Scientist: The target is 50S ribosomal protein L14e: MMDVGRVCTKIAGRDAGKKCVITEIIDDKYVMVDGECRARRVNINHLEPLDLVLKVNKSMSKEDIISAMKEAGLKLKERKRNQKELKQNKK
The starting nanobody, numbered sequentially along the chain, is: QVQLQESGGGLVQPGGSLRLSCAASGLTSSKYDMGWFRQAPGKEREFVAMISSSGDRTDYADSVKGRFTISRDNGKNTVYLQMDSLKPEDTAVYYCAAAHPYVVGSPNEKYISSWGQGTQVTVSS

Structure prediction before any mutation:
Amino acid sequence: MMDVGRVCTKIAGRDAGKKCVITEIIDDKYVMVDGECRARRVNINHLEPLDLVLKVNKSMSKEDIISAMKEAGLKLKERKRNQKELKQNKK
Amino acid sequence: QVQLQESGGGLVQPGGSLRLSCAASGLTSSKYDMGWFRQAPGKEREFVAMISSSGDRTDYADSVKGRFTISRDNGKNTVYLQMDSLKPEDTAVYYCAAAHPYVVGSPNEKYISSWGQGTQVTVSS
Repeated sequence: MMDVGRVCTKIAGRDAGKKCVITEIIDDKYVMVDGECRARRVNINHLEPLDLVLKVNKSMSKEDIISAMKEAGLKLKERKRNQKELKQNKK
Repeated sequence: QVQLQESGGGLVQPGGSLRLSCAASGLTSSKYDMGWFRQAPGKEREFVAMISSSGDRTDYADSVKGRFTISRDNGKNTVYLQMDSLKPEDTAVYYCAAAHPYVVGSPNEKYISSWGQGTQVTVSS
């Protein structure tokens, strides 16, 4: 079940493999997410839900959501380093 | 950090009742979803019950539904497990548990941040 606070793994797009949290239910097809991934609207079929639900809401910053994920014991990758490495490799 | 201390265990006849208490200290228990797990001799520890930080959501293992009731008093930083219609298979060490501060409580032990020392419940004639 997709509910606010549900931790998910993205299974498609640029952020595939990253962990995110549902911050808002839009409708039966789409939710807002944030976390390791970019904050954005996502189709629920592109998310794999985990058995972990966090006490987060749509007013929390990405930094607050990341902090909640880490306090819950999730191991997260450094999101900014991957983008820097891609930019550096183009040069 | 949360410290948890159970009390209320003991010896009871089948069909009897016990009430376990779990006192939380060090931090306000009202921030935490909390629950009870149990471990019988020679078995893995199993989920019994959980209650949300506000008290508005509860969940129970199928084996105890209708017989056990979890509750909390946030003014006393205490969680209770009322155990009615006790059976010999309920014999175990009962552990109080608190989830990580931002975690909604679940049967999954992976997300438990604090455990009590355990209290023995023995159901026997």

Colleague: Every structure and every effect on binding here comes from computation, not experiment.

Scientist: The binder's D33, in CDR1, forms a salt bridge with target K55. Is predicted binding gained or reduced with D33->S?

Colleague: Gained, by a lot, so this becomes the running best. S33 has no lasting contact, and binder K31 loses its backbone hydrogen bond to K55. But binder R57 now forms a salt bridge with target D3, despite nearing target R6, and binder V104 packs against target L54. Releasing K55 may let the nanobody settle more favorably.

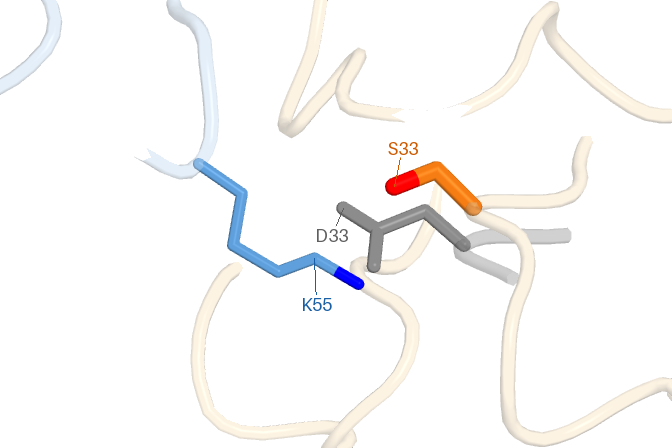
D33->S beside target K55, with the old side chain gray, the new one orange and target residues blue. These views use one predicted model apiece and draw its polar contacts as dashes; the text counts only contacts that most of the models share.

Scientist: In CDR3, Y102 hydrogen-bonds backbone to backbone with target K55 and rests against A68 and E71. Does Y102->D do anything to binding?

Colleague: Yes, it is predicted to weaken it greatly, leaving no reliable pose. Aspartate probably brings an unwelcome negative charge toward target E71.

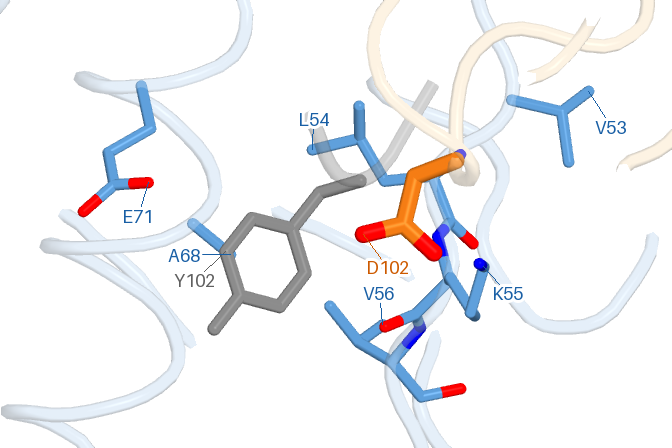
Y102->D overlaid on the earlier pose, with target K55, A68 and E71.

Scientist: Binder V104 pairs with the backbone of target V53 and packs against V53, L54 and K55, while N108 grazes target D51. Does V104->M/N108->Y bind more tightly than the running best?

Colleague: No; modelled binding is far weaker, and the pose is uncertain. Either larger side chain might crowd the interface, but their effects can't be separated.

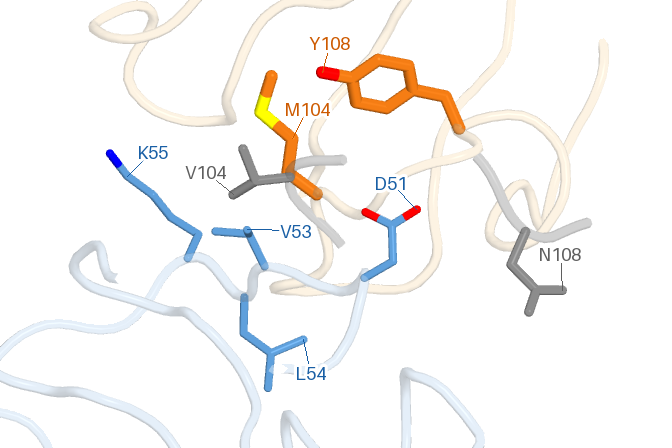
V104->M/N108->Y with target D51, V53, L54 and K55.

Scientist: Back at Y102, against target A68 and E71, might Y102->E be expected to bind more poorly?

Colleague: Yes, much poorer binding is expected, again without a dependable pose. A longer acid is no remedy, which fits repulsion from E71.

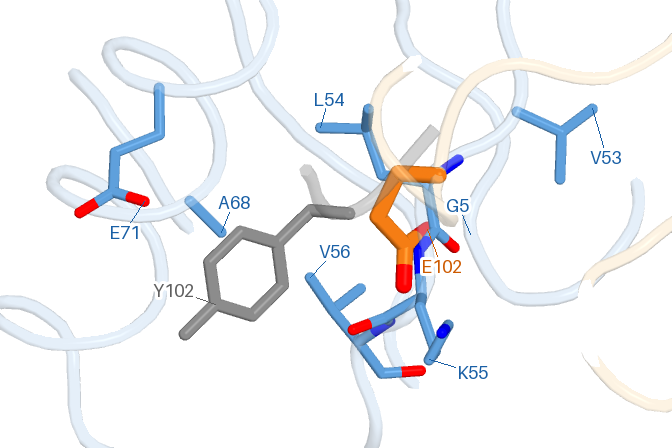
Y102->E overlaid on the earlier pose, with target K55, A68 and E71.

Scientist: R57, in CDR2, bridges to target D3, sits near R6 and leans on V53. Binder P107 lies against target D51. Does R57->Y/P107->A leave affinity intact?

Colleague: No, predicted affinity drops. A107 gains a backbone hydrogen bond to D51, and binder Y111 meets target G73, but Y57 makes no stable contact. Losing the salt bridge plausibly outweighs those gains, though neither swap appears alone.

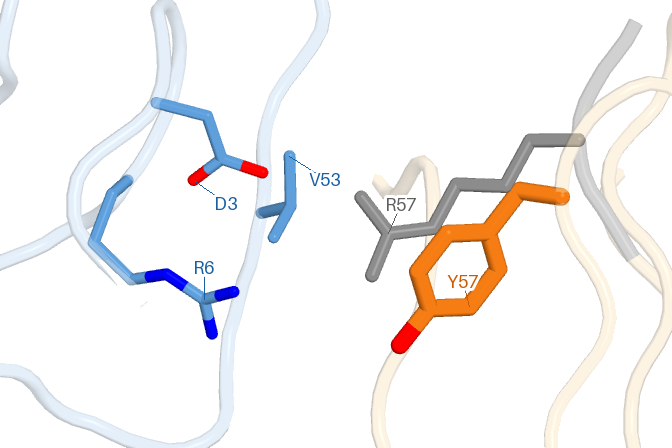
R57->Y with target D3, R6 and V53.

Scientist: Binder P107 rests on target D51, and N108 only brushes it. Does P107->S/N108->E reduce affinity?

Colleague: No, computed affinity increases, and both swaps join the running best. S107 hydrogen-bonds to D51 through its backbone and its side chain, whereas proline has neither an amide hydrogen nor a hydroxyl to offer. E108 packs against D51 despite their like charges. The new bonds may explain the gain, but the credit belongs to the pair.

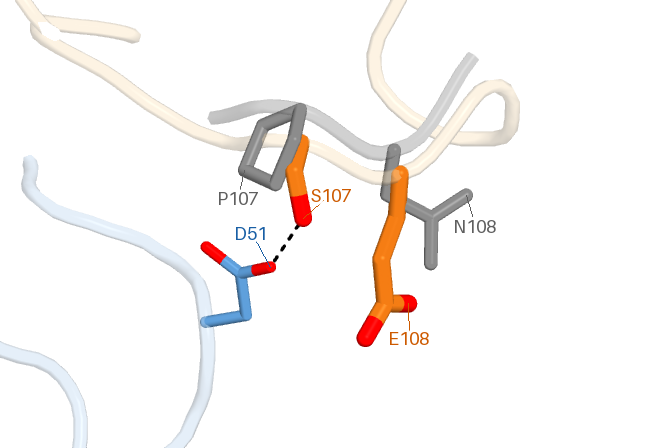
P107->S/N108->E beside target D51.

Scientist: Binder Y102 still lies against target A68 and E71, and E108 against D51. Is binding gained or reduced with Y102->A/E108->T?

Colleague: Reduced, in the prediction. A102 keeps the backbone bond to target K55 and the same packing partners, T108 touches D51 without the like charge, and binder P101 packs against E71. Those contacts don't explain the loss. Alanine may cover less surface than the ring, though T108 could also matter.

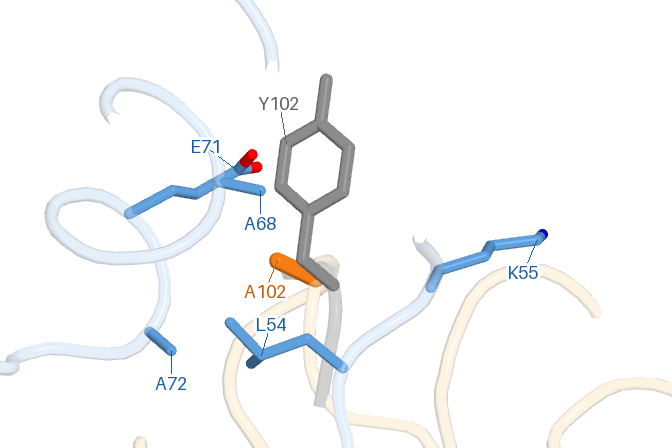
Y102->A with target K55, A68, E71 and A72.

Scientist: S53, in CDR2, skims target K55, and binder G105 bonds backbone to backbone with target V53. Does S53->K/G105->A do anything to binding?

Colleague: Yes, it is predicted to weaken it. Binder K53 packs against K55, while A105 keeps the bond and adds packing with V53. Neighboring lysines may repel, or the loop may need glycine's flexibility; this mutant can't tell us which.

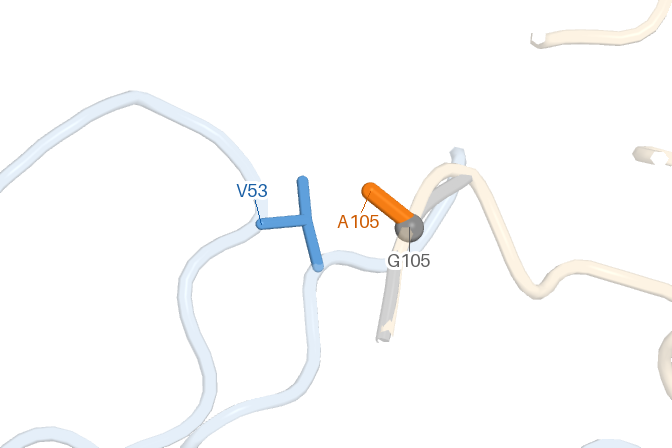
G105->A beside target V53.

Scientist: Binder S106 hydrogen-bonds to the backbone of target D51 and nestles against L52. Does S106->L bind more tightly than the running best?

Colleague: No; predicted binding is far weaker, with no trustworthy pose. Leucine lacks the hydroxyl for that bond and probably needs more room than serine.

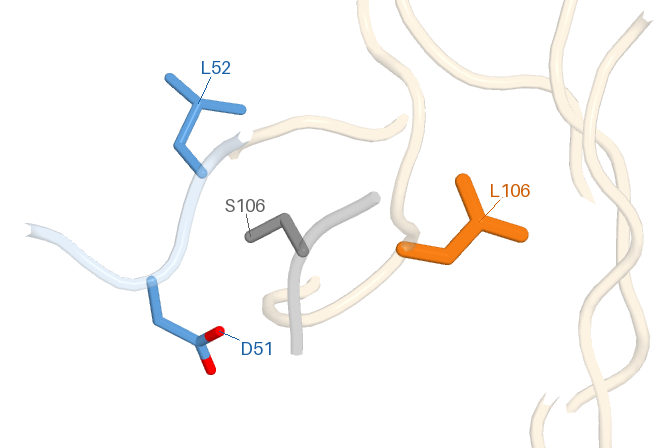
S106->L with target D51 and L52.

Scientist: Binder P101 makes only glancing contact with target E71 and A72. Might P101->F be expected to bind more poorly?

Colleague: Yes, far poorer binding is expected, and the model can't place the binder with confidence. Such light contacts hardly explain it. Proline may hold CDR3 in shape, or phenylalanine may not fit.

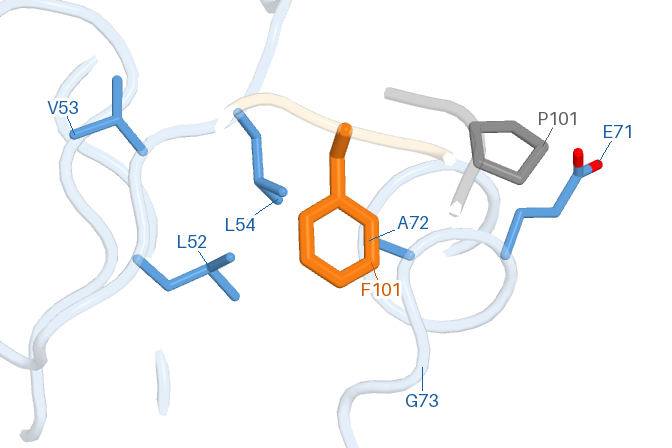
P101->F overlaid on the earlier pose, with target L52, L54, E71 and A72.

Scientist: Binder H100 sits against target A72. Does H100->N leave affinity intact?

Colleague: Yes, predicted affinity is about the same, so the running best keeps histidine. N100 retains the packing and adds a hydrogen bond to the A72 backbone, which may merely replace a bond to water.

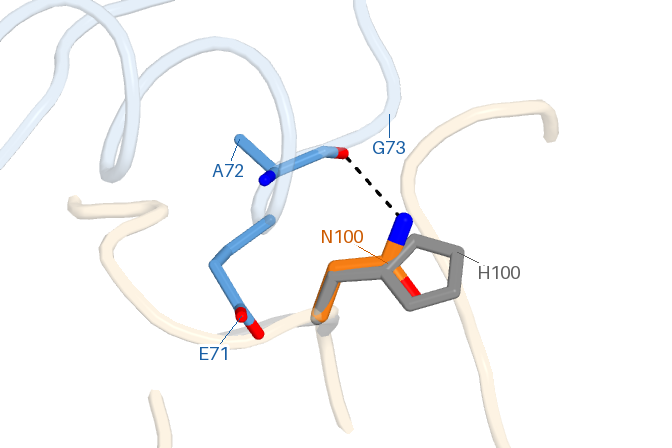
H100->N with target E71, A72 and G73.

Scientist: Returning to S106, bonded to target D51 and touching L52, does S106->W reduce affinity?

Colleague: Yes, computed affinity falls sharply, and no convincing pose emerges. As with leucine, a bulky side chain replaces the hydroxyl, suggesting that this spot needs something small and polar.

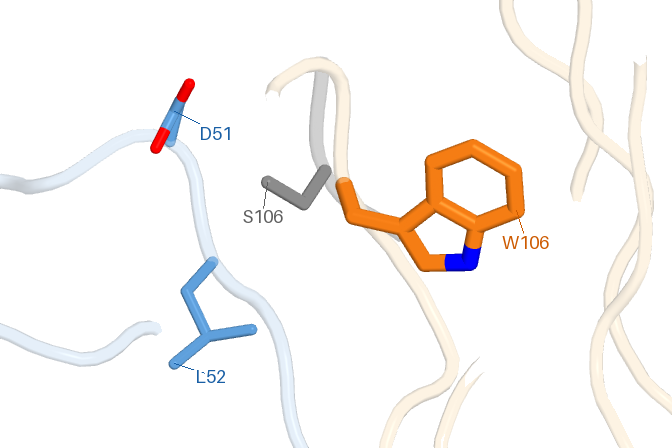
S106->W with target D51 and L52.

Scientist: Binder V104 has its backbone bond to target V53 and lies along V53, L54 and K55. Is binding gained or reduced with V104->I?

Colleague: Gained, according to the prediction, and this is the new running best. I104 keeps the same bond and partners. Isoleucine shares valine's branch near the backbone, which suits strand pairing, and its extra carbon probably fills the space better. The earlier methionine lacks that branch, though it came with another swap.

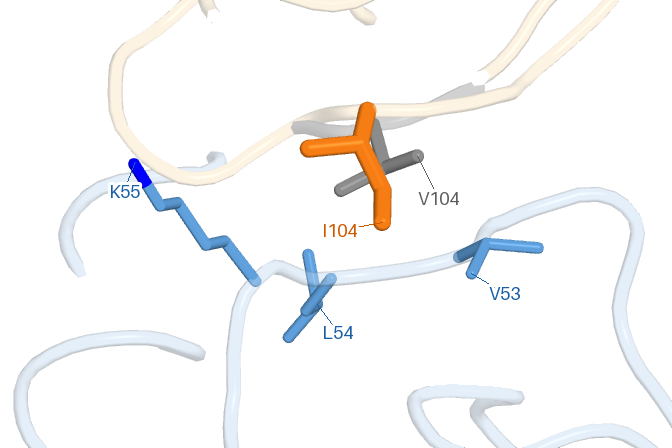
V104->I with target V53, L54 and K55.

Scientist: Y102 bonds to the backbone of target K55 and covers A68 and E71. Does Y102->F do anything to binding?

Colleague: Not really, it's predicted to be neutral, and tyrosine stays. F102 preserves those contacts, so the hydroxyl seems dispensable. Alongside the two acids, this suggests that an uncharged ring suits the site.

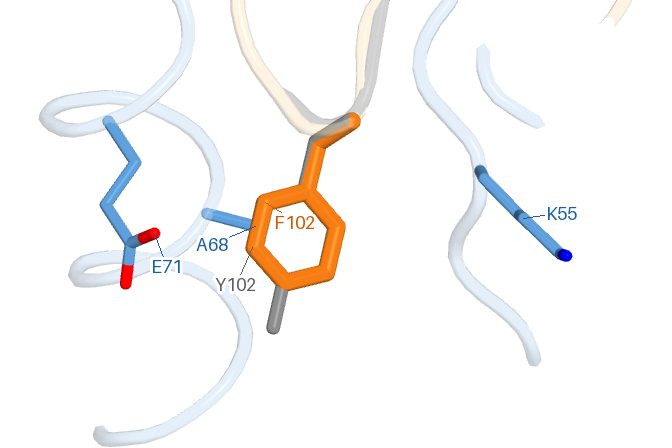
Y102->F with target K55, A68 and E71.

Scientist: Binder S53 only just reaches target K55. Does S53->N bind more tightly than the running best?

Colleague: No, modelled binding is essentially unchanged, so serine remains. N53 is just as loosely in touch with K55, and either neutral polar residue seems acceptable at this edge.

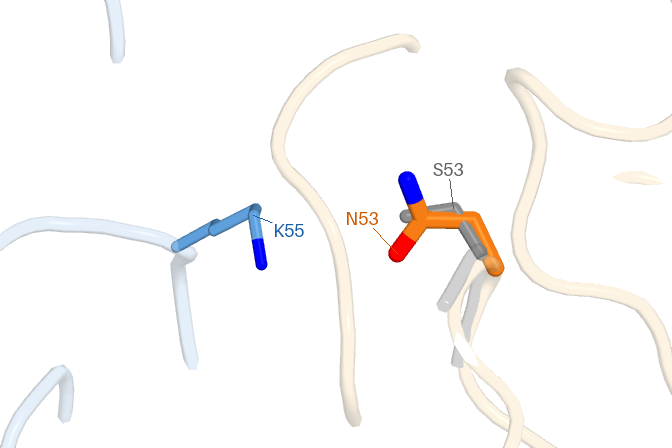
S53->N beside target K55.

Scientist: Binder E108 packs against the like-charged target D51, while binder K110 has no consistent target contact. Might E108->D/K110->R be expected to bind more poorly?

Colleague: Yes, poorer binding is expected. D108 scarcely reaches D51, and R110 stays out of steady contact. The shorter acid may give up useful packing, but an indirect effect of arginine can't be excluded.

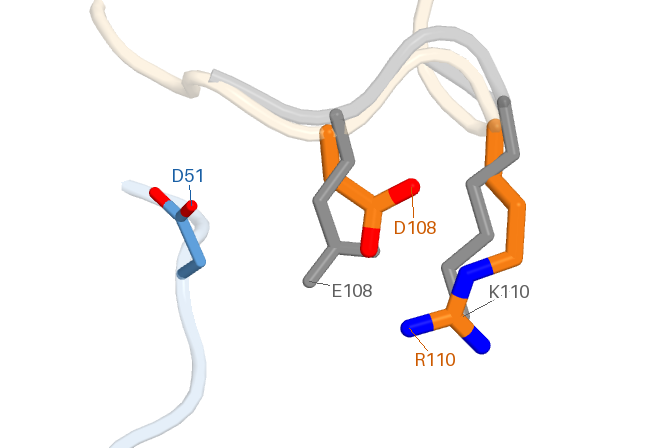
E108->D/K110->R beside target D51.

Scientist: Which design comes out best overall?

Colleague: The one carrying D33->S/V104->I/P107->S/N108->E, which has a confidently modelled interface and is predicted to bind far better than the start: QVQLQESGGGLVQPGGSLRLSCAASGLTSSKYSMGWFRQAPGKEREFVAMISSSGDRTDYADSVKGRFTISRDNGKNTVYLQMDSLKPEDTAVYYCAAAHPYVIGSSEEKYISSWGQGTQVTVSS

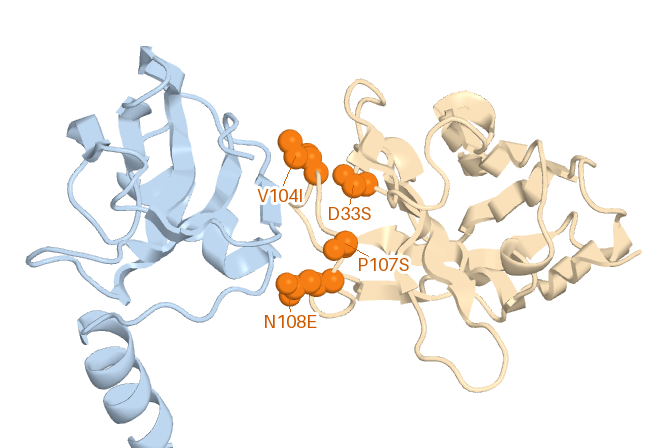
The final complex, with the target pale blue, the binder pale orange and the side chains that differ from the start as orange spheres.

Scientist: So what does this target want from a binder?

Colleague: The predictions favor a CDR3 that runs along target D51 to K55, with binder residues 102, 104 and 105 pairing backbone to backbone. They favor an aromatic ring at 102 against target A68 and E71, and isoleucine at 104. Binder V103 and Y111 add nonpolar packing on target L52, though neither is varied here.

Around target D51, they favor small hydrogen-bonding serines at 106 and 107, the latter together with glutamate at 108. Outside CDR3, serine beats aspartate at 33, and R57 looks worth keeping for target D3. Positions 53 and 100 tolerate asparagine.

They argue against acids at 102, bulky nonpolar side chains at 106 and phenylalanine in place of P101. Keeping G105 is prudent, although the evidence comes from a paired swap.